Interface edits in a nanobody designed against an ArsR family regulator

The target is an ArsR family transcriptional regulator from Thermoprotei, possibly a single domain of the protein.

Target sequence: MRATWRSLPLHVVILELVEMKGGSLTDRELYESVRAVYDISYTEMLKALMKLELQGKLKVSTAKEGTLIVELLQNK

The site combines a loop near the target's N-terminus, carrying W5, R6 and L8, with a helical surface that includes V12, V13, L15, E16, L17, E19, M20 and V37.

Starting nanobody: QVQLVESGGGLVQAGGSLRLSCAASRRTRSIISTAWFRQAPGKEREFVAKIYRIGGVTTYGDSVKGRFTISRDNAEYLVYLQMDSLKPEDTAVYYCAAQVIILDDGILSFKEYWGQGTQVTVSS

The two are predicted to dock like this:
């Protein structure tokens, strides 16, 4: 029986996906996973990542060729 | 495939307290949130409380806010509902539910699982 199941917020799903990948994944891997479900642009995803980084939930760093590495921080 | 088992239900006097527990019996999927719902006779199932696994953010239904507290064990597969200041109107079958995220070959999807329910009866 379902009373109300809202869509899960993007920021919650991002955190879960990074954890499922062992605590780290690239921006491209993350975007490929979320774009089909959330209908968001890459820029919208980047804004979500920056908010999560400011909140201390993620670390976002630059790797070769502009690839971003998204890492889960233990201070949830 | 994920089994949810509720416990802690029973009969209690108005003004009393109960703690419900929800245990997941299997670790085959990532549980992203756990929630409690309740259904009184002749009424539709009502949202009670929800907790997200990562971050621990909680949400409550208006009728229970301030009286009920949802929490989880650090083991992440045991979720509690502490029910204080109980009223006869809280009498219902209480169900545990979980949302599970599935990533299969890069394809993201969500599933929900429900327990069988535990009876809570509050006498006046």
């Amino acid at each position: 029986m379902r009373a109300t199941w809202r869509s899960l917020p993007l920021h919650v799903v991002i955190l879960e996906l990074v954890e499922m990948k062992g605590g780290s994944l690239t921006d491209r891997e993350l975007y490929e996973s979320v774009r089909a479900v959330y209908d968001i642009s890459y820029t919208e995803m980047l804004k979500a990542l920056m908010k999560l980084e400011l909140q201390g939930k993620l670390k976002v760093s630059t790797a070769k060729e502009g690839t971003l590495i998204v890492e889960l921080l233990q201070n949830k | 495939q994920v089994q949810l088992v509720e416990s802690g239900g029973g009969l209690v006097q108005a003004g009393g307290s109960l703690r419900l527990s929800c245990a997941a019996s299997r670790r085959t999927r990532s549980i992203i949130s756990t929630a409690w719902f309740r259904q009184a006779p002749g009424k539709e199932r009502e949202f009670v409380a929800k907790i997200y696994r990562i971050g621990g953010v909680t949400t409550y239904g208006d009728s229970v806010k301030g009286r009920f507290t949802i929490s989880r064990d650090n083991a992440e597969y045991l979720v509690y509902l502490q029910m204080d200041s109980l009223k006869p109107e809280d009498t219902a079958v209480y169900y545990c539910a979980a949302q599970v995220i599935i990533l299969d070959d890069g394809i993201l999807s969500f599933k929900e699982y429900w327990g069988q329910g535990t009876q809570v009866t509050v006498s006046s």

Residues are numbered sequentially along each chain, without an antibody scheme. All structures and outcomes here are computational predictions for the interface, not measurements.

The first mutant pairs Q99V with L103Q in CDR3, and predicted affinity decreases. Originally, binder Q99 lies against target W5 and L8, while binder L103 grazes the target surface around M20. The mutant cannot be placed reliably on the target, so its contacts offer no explanation.

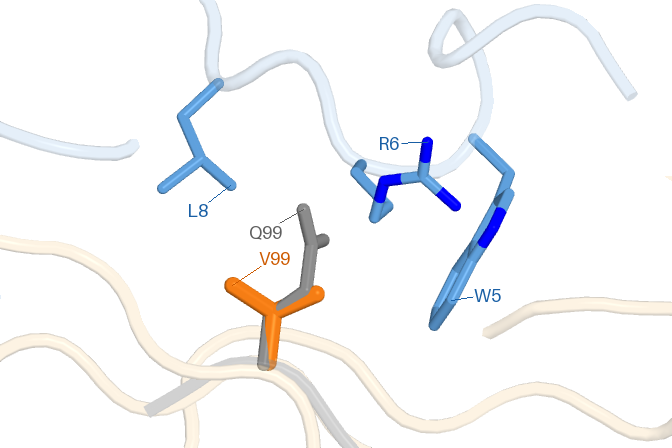
Q99V beside target W5, R6 and L8, with the old side chain gray, the new one orange and target residues blue. Dashes in these pictures mark polar contacts in a single prediction; the text goes by what most predictions agree on, which may be fewer bonds.

With Q99M alone, predicted affinity is essentially unchanged. Methionine keeps the contacts with target W5 and L8 and adds R6, while binder I101 loses target E16. The starting design remains the running best.

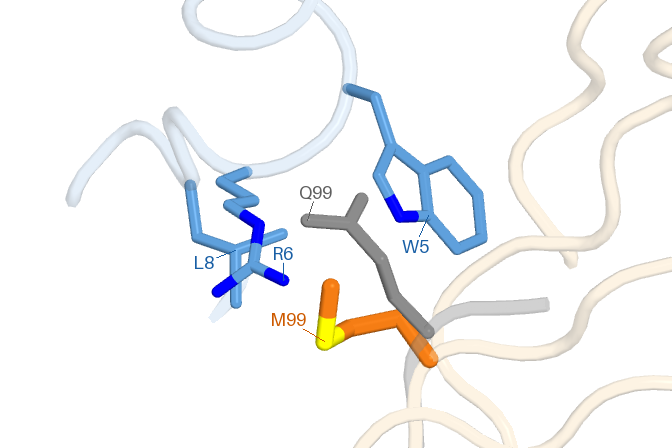
Q99M with target W5, R6 and L8.

Combining A98V and I101F in CDR3 decreases predicted affinity sharply. Binder A98 only brushes target W5, whereas binder I101 rests on target E16, L17 and M20. Both replacements add bulk and may crowd the interface, but no dependable binding pose emerges to confirm this.

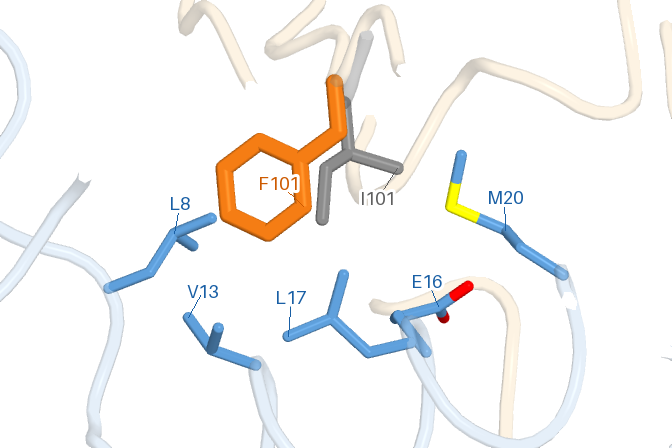
I101F near target E16, L17 and M20.

The CDR1 edit I32V increases predicted affinity and gives a new running best. Valine touches target L8 and E16, as isoleucine does. Elsewhere, binder I101 trades target L17 for V13, and binder L108 gains target V34. The smaller side chain may let CDR3 settle differently against the helices.

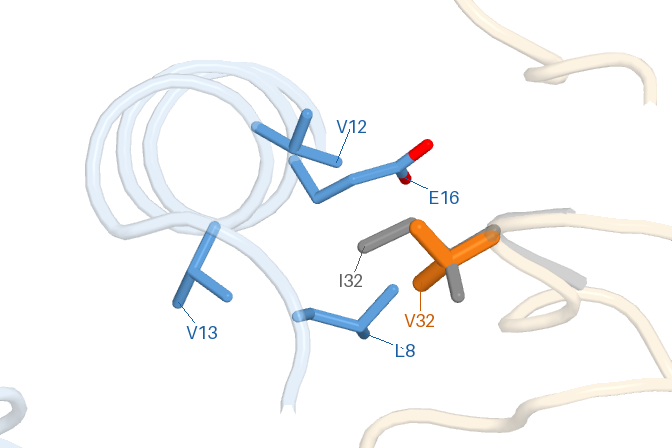
I32V with target L8, V12, V13 and E16.

For the mutant carrying Y52G, A97Y, A98S and I101L, predicted affinity decreases greatly. The edits remove a CDR2 ring from target V12, enlarge two residues beside target W5 and reshape the side chain facing target M20. A cavity and crowding are both plausible, although the modelled complex is too uncertain to show either.

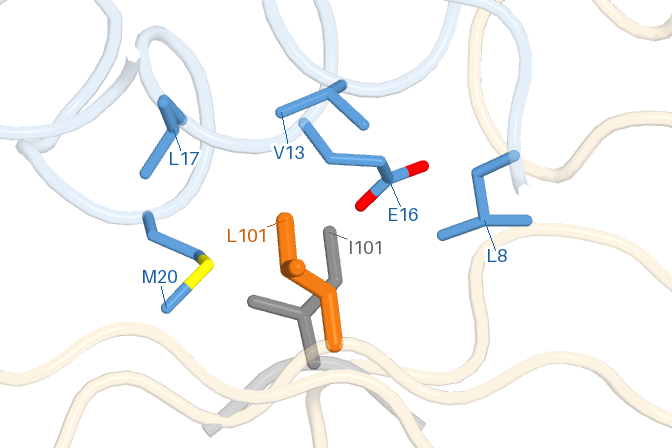
I101L near target V13, E16 and M20.

Y52S, I101R, L108E and F110L together also bring a large decrease in predicted affinity. All four original side chains cover nonpolar target residues, among them V12, V13, L17 and V37. The mutant has no trustworthy placement, perhaps partly because charges are costly to bury on such a surface.

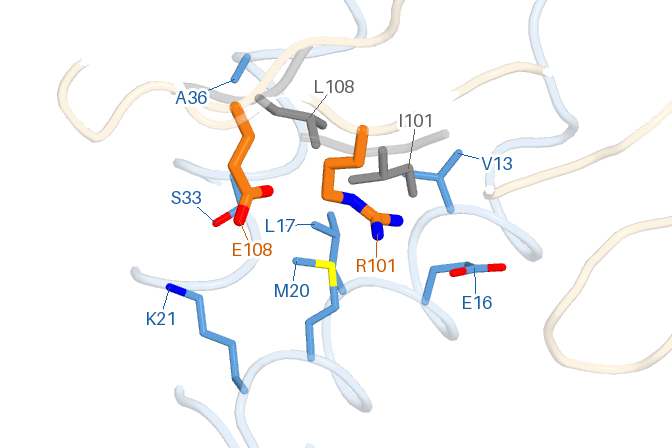
L108E and I101R near target V13, E16, L17 and M20.

When V32I is combined with L108S, predicted affinity decreases steeply. Binder L108 normally covers target L17, S33, V34 and V37, and the new contacts cannot be assigned. Since V32I restores the starting residue, which is compatible with a modelled complex, the small polar serine is the likelier cause of the disruption.

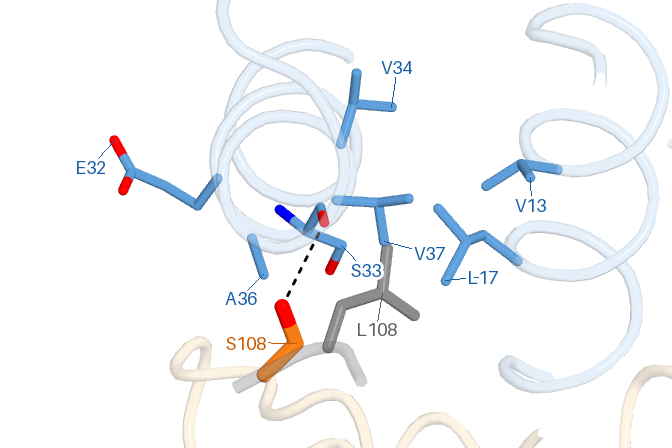
L108S with target L17, S33, V34 and V37.

The next mutant carries S33Q, I54L, G55L and I101M, and its predicted affinity increases. Binder Q33 fits against target W5 and L8, which serine hardly reaches. In CDR2, L54 keeps its predecessor's partners and adds a backbone hydrogen bond to target E16, while binder L55 reaches target L15 and K57, where glycine has no stable contact. Binder M101 lies along target E16, L17 and M20. Broader coverage probably helps, though no edit can be credited alone. All four join I32V in the running best.

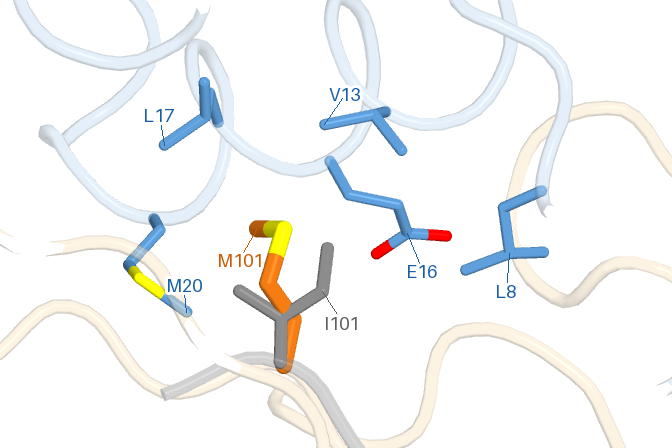
I101M with target E16, L17 and M20.

Adding I31M, R53K, L103Q and F110E decreases predicted affinity markedly. Binder K53 preserves the salt bridges to target E16 and E19, and binder position 31 is peripheral either way. However, binder Q103 exchanges packing on target L17 and M20 for a hydrogen bond to K21, and binder E110 loses target V13 while bringing a charge beside L8. Reduced hydrophobic cover is a likely explanation.

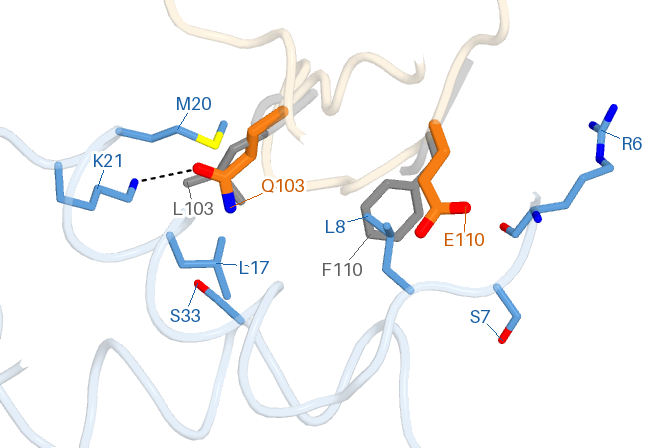
L103Q and F110E near target L8, L17, M20 and K21.

With Q99M and L108P, predicted affinity increases, and both edits enter the running best. Binder position 99 now touches target W5 and R6 instead of W5 and L8. Proline keeps target V37 and swaps target L17 for S33, which also gains a hydrogen bond from the backbone of binder G106. Given that Q99M alone is neutral in the starting design, proline may be shaping CDR3 favorably, but it is not tested separately.

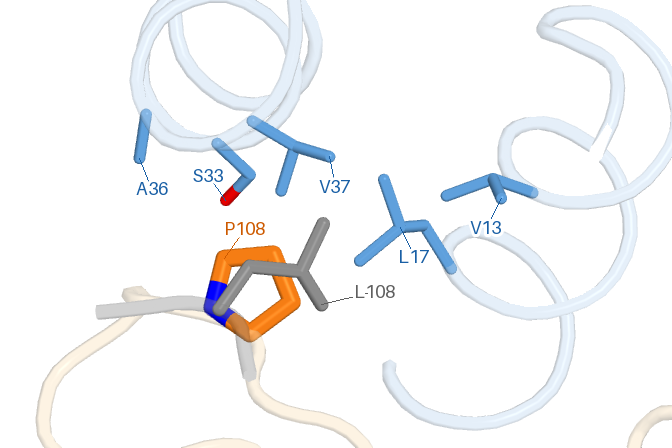
L108P with target L17, S33 and V37.

The single edit F110L decreases predicted affinity. Phenylalanine spans target L8, V13 and V37, whereas leucine retains only L8. Binder G106 and P108 also lose target S33, suggesting that the ring both fills this patch and supports the neighboring loop.

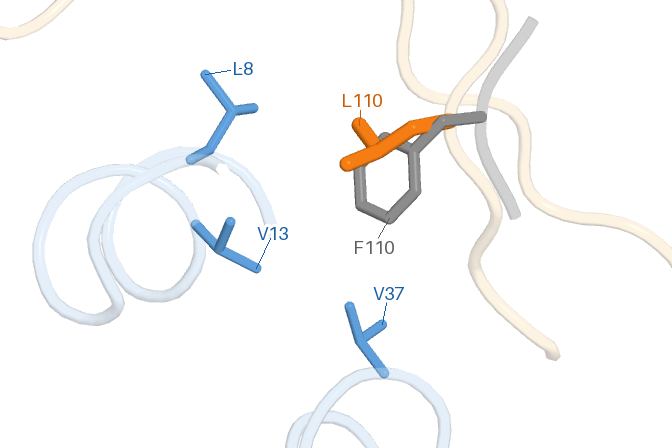
F110L with target L8, V13 and V37.

A mutant with I31T, R53K, A97V and L103W shows a large decrease in predicted affinity. Every edited position keeps its partners, and binder W103 adds target K21, yet binder G106 and P108 again lose target S33. Extra bulk may displace CDR3, although the contacts scarcely account for so large an effect.

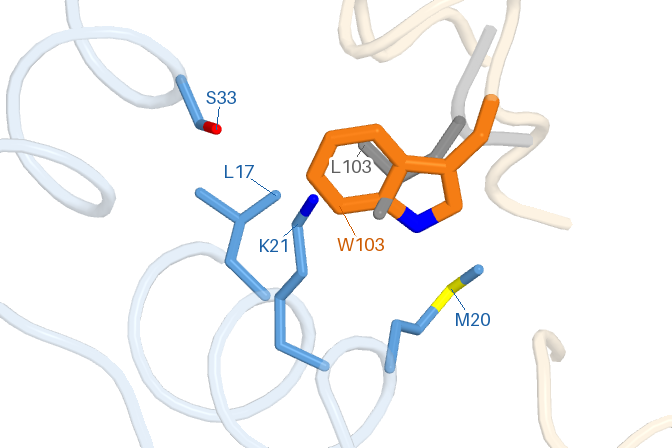
L103W near target L17, M20, K21 and S33.

L54E with M99L decreases predicted affinity strongly. Binder L99 keeps target W5 and R6 and adds L8. Binder E54, however, puts a negative charge close to target E16 and E19, where leucine is neutral, so repulsion is the probable cause.

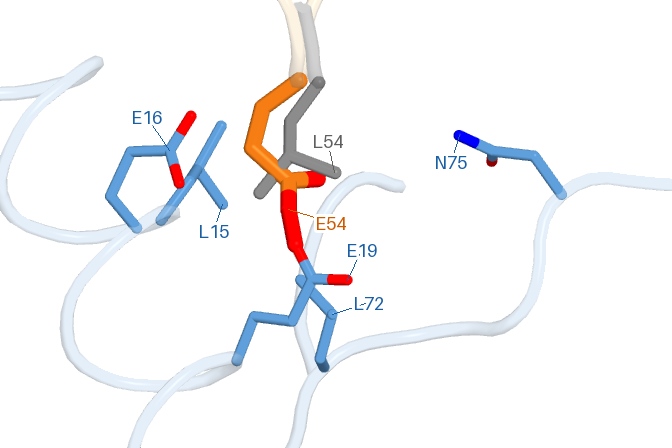
L54E with target L15, E16 and E19.

After V32T, Y52F, L55N and A98D, predicted affinity decreases substantially. These edits make the contacts with target L8 and L15 more polar, remove a hydroxyl from the ring on target P9 and V12, and add a charge near target W5. Without a credible model of the complex, their effects remain unresolved.

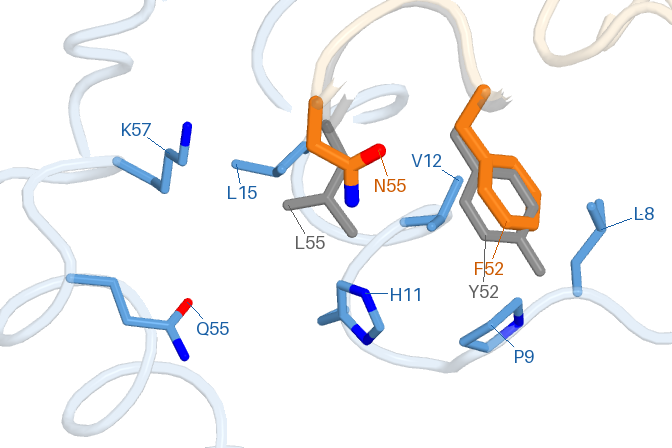
Y52F and L55N near target P9, V12, L15 and K57.

I31N leaves predicted affinity about the same and is not retained. Either side chain only skims target E16, consistent with a minor role for this CDR1 position.

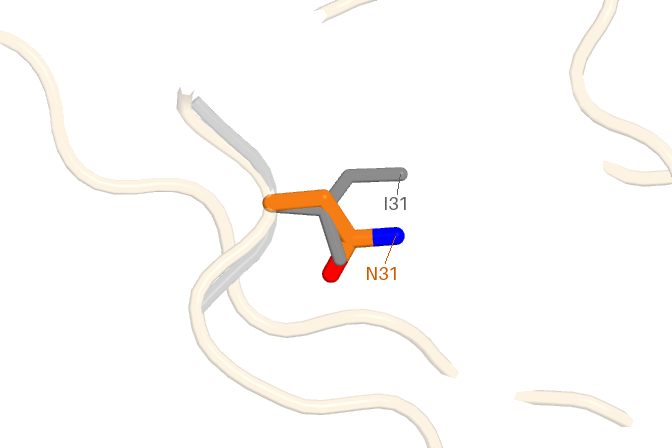
I31N, with no target residue near enough to draw.

For R29F, also in CDR1, predicted affinity holds steady, and the running best keeps arginine. Both residues lean on target E19, so positive charge appears unnecessary for this contact.

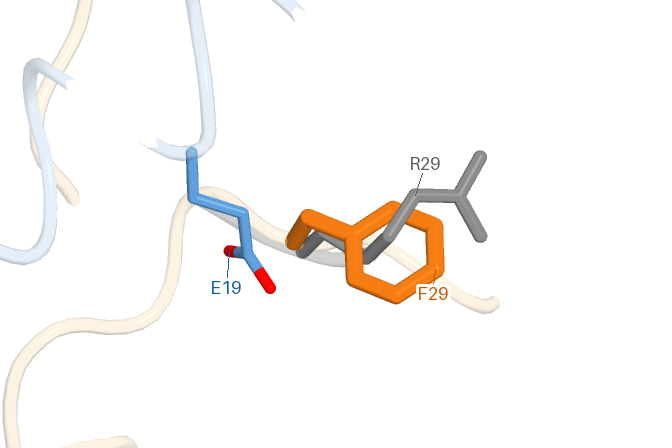
R29F beside target E19.

The CDR3 edit D105G makes no appreciable difference to predicted affinity and is not carried forward. Neither residue engages the target consistently, and a new contact between binder I107 and target A36 brings no evident benefit.

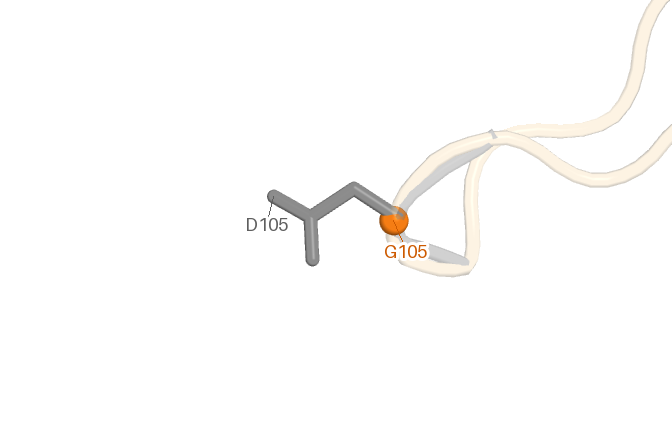
D105G, with no target residue near enough to draw.

Pairing Y52H with L54M in CDR2 decreases predicted affinity. Histidine still meets target P9 and V12, while methionine keeps target L15, E16 and E19 and adds L72. The contacts do not explain the decrease.

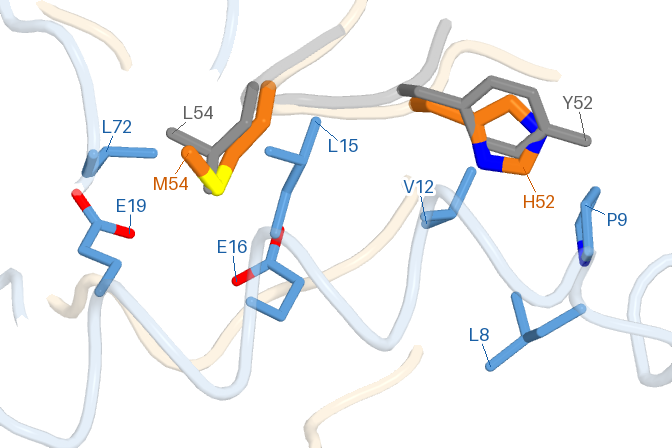
L54M and Y52H near target P9, V12, L15, E16, E19 and L72.

The best design overall carries I32V, S33Q, I54L, G55L, Q99M, I101M and L108P. Its predicted affinity is far higher than that of the starting nanobody, and its interface is modelled with moderate confidence.

Final sequence: QVQLVESGGGLVQAGGSLRLSCAASRRTRSIVQTAWFRQAPGKEREFVAKIYRLLGVTTYGDSVKGRFTISRDNAEYLVYLQMDSLKPEDTAVYYCAAMVMILDDGIPSFKEYWGQGTQVTVSS

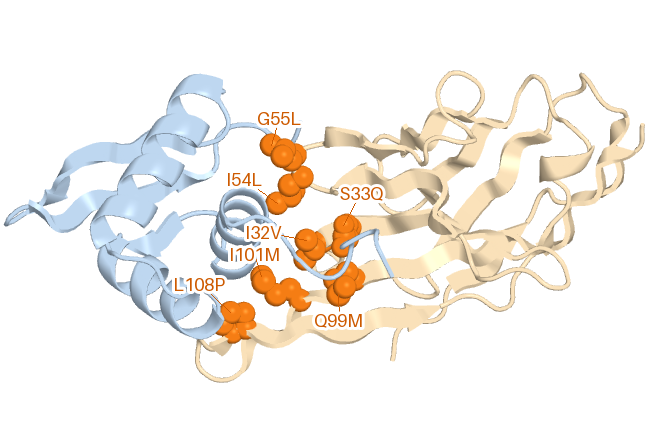
The final complex, with the target pale blue, the binder pale orange and side chains that differ from the start as orange spheres.

The predictions favor a largely hydrophobic binding surface with a few complementary charges. Binder Q33, A35, F37, A97, M99 and E112 surround target W5, with E112 also forming a salt bridge to target R6. On the helices, the preferred CDR3 combines flexible M101, nonpolar L103, compact P108 and aromatic F110. Single edits support valine over isoleucine at binder position 32 and phenylalanine over leucine at 110, while most other preferences rest on combined edits. In CDR2, the favored arrangement has Y52 over target P9 and V12, leucines at 54 and 55 over target L15, and a positive residue at 53 facing target E16 and E19.

Binder positions 29, 31 and 105 tolerate the single replacements tried. The predictions argue against an acid at binder position 54, charged or small polar residues at 108 and 110, and, less certainly, glutamine at 103, loss of the ring at 52 or added bulk at 97 and 98.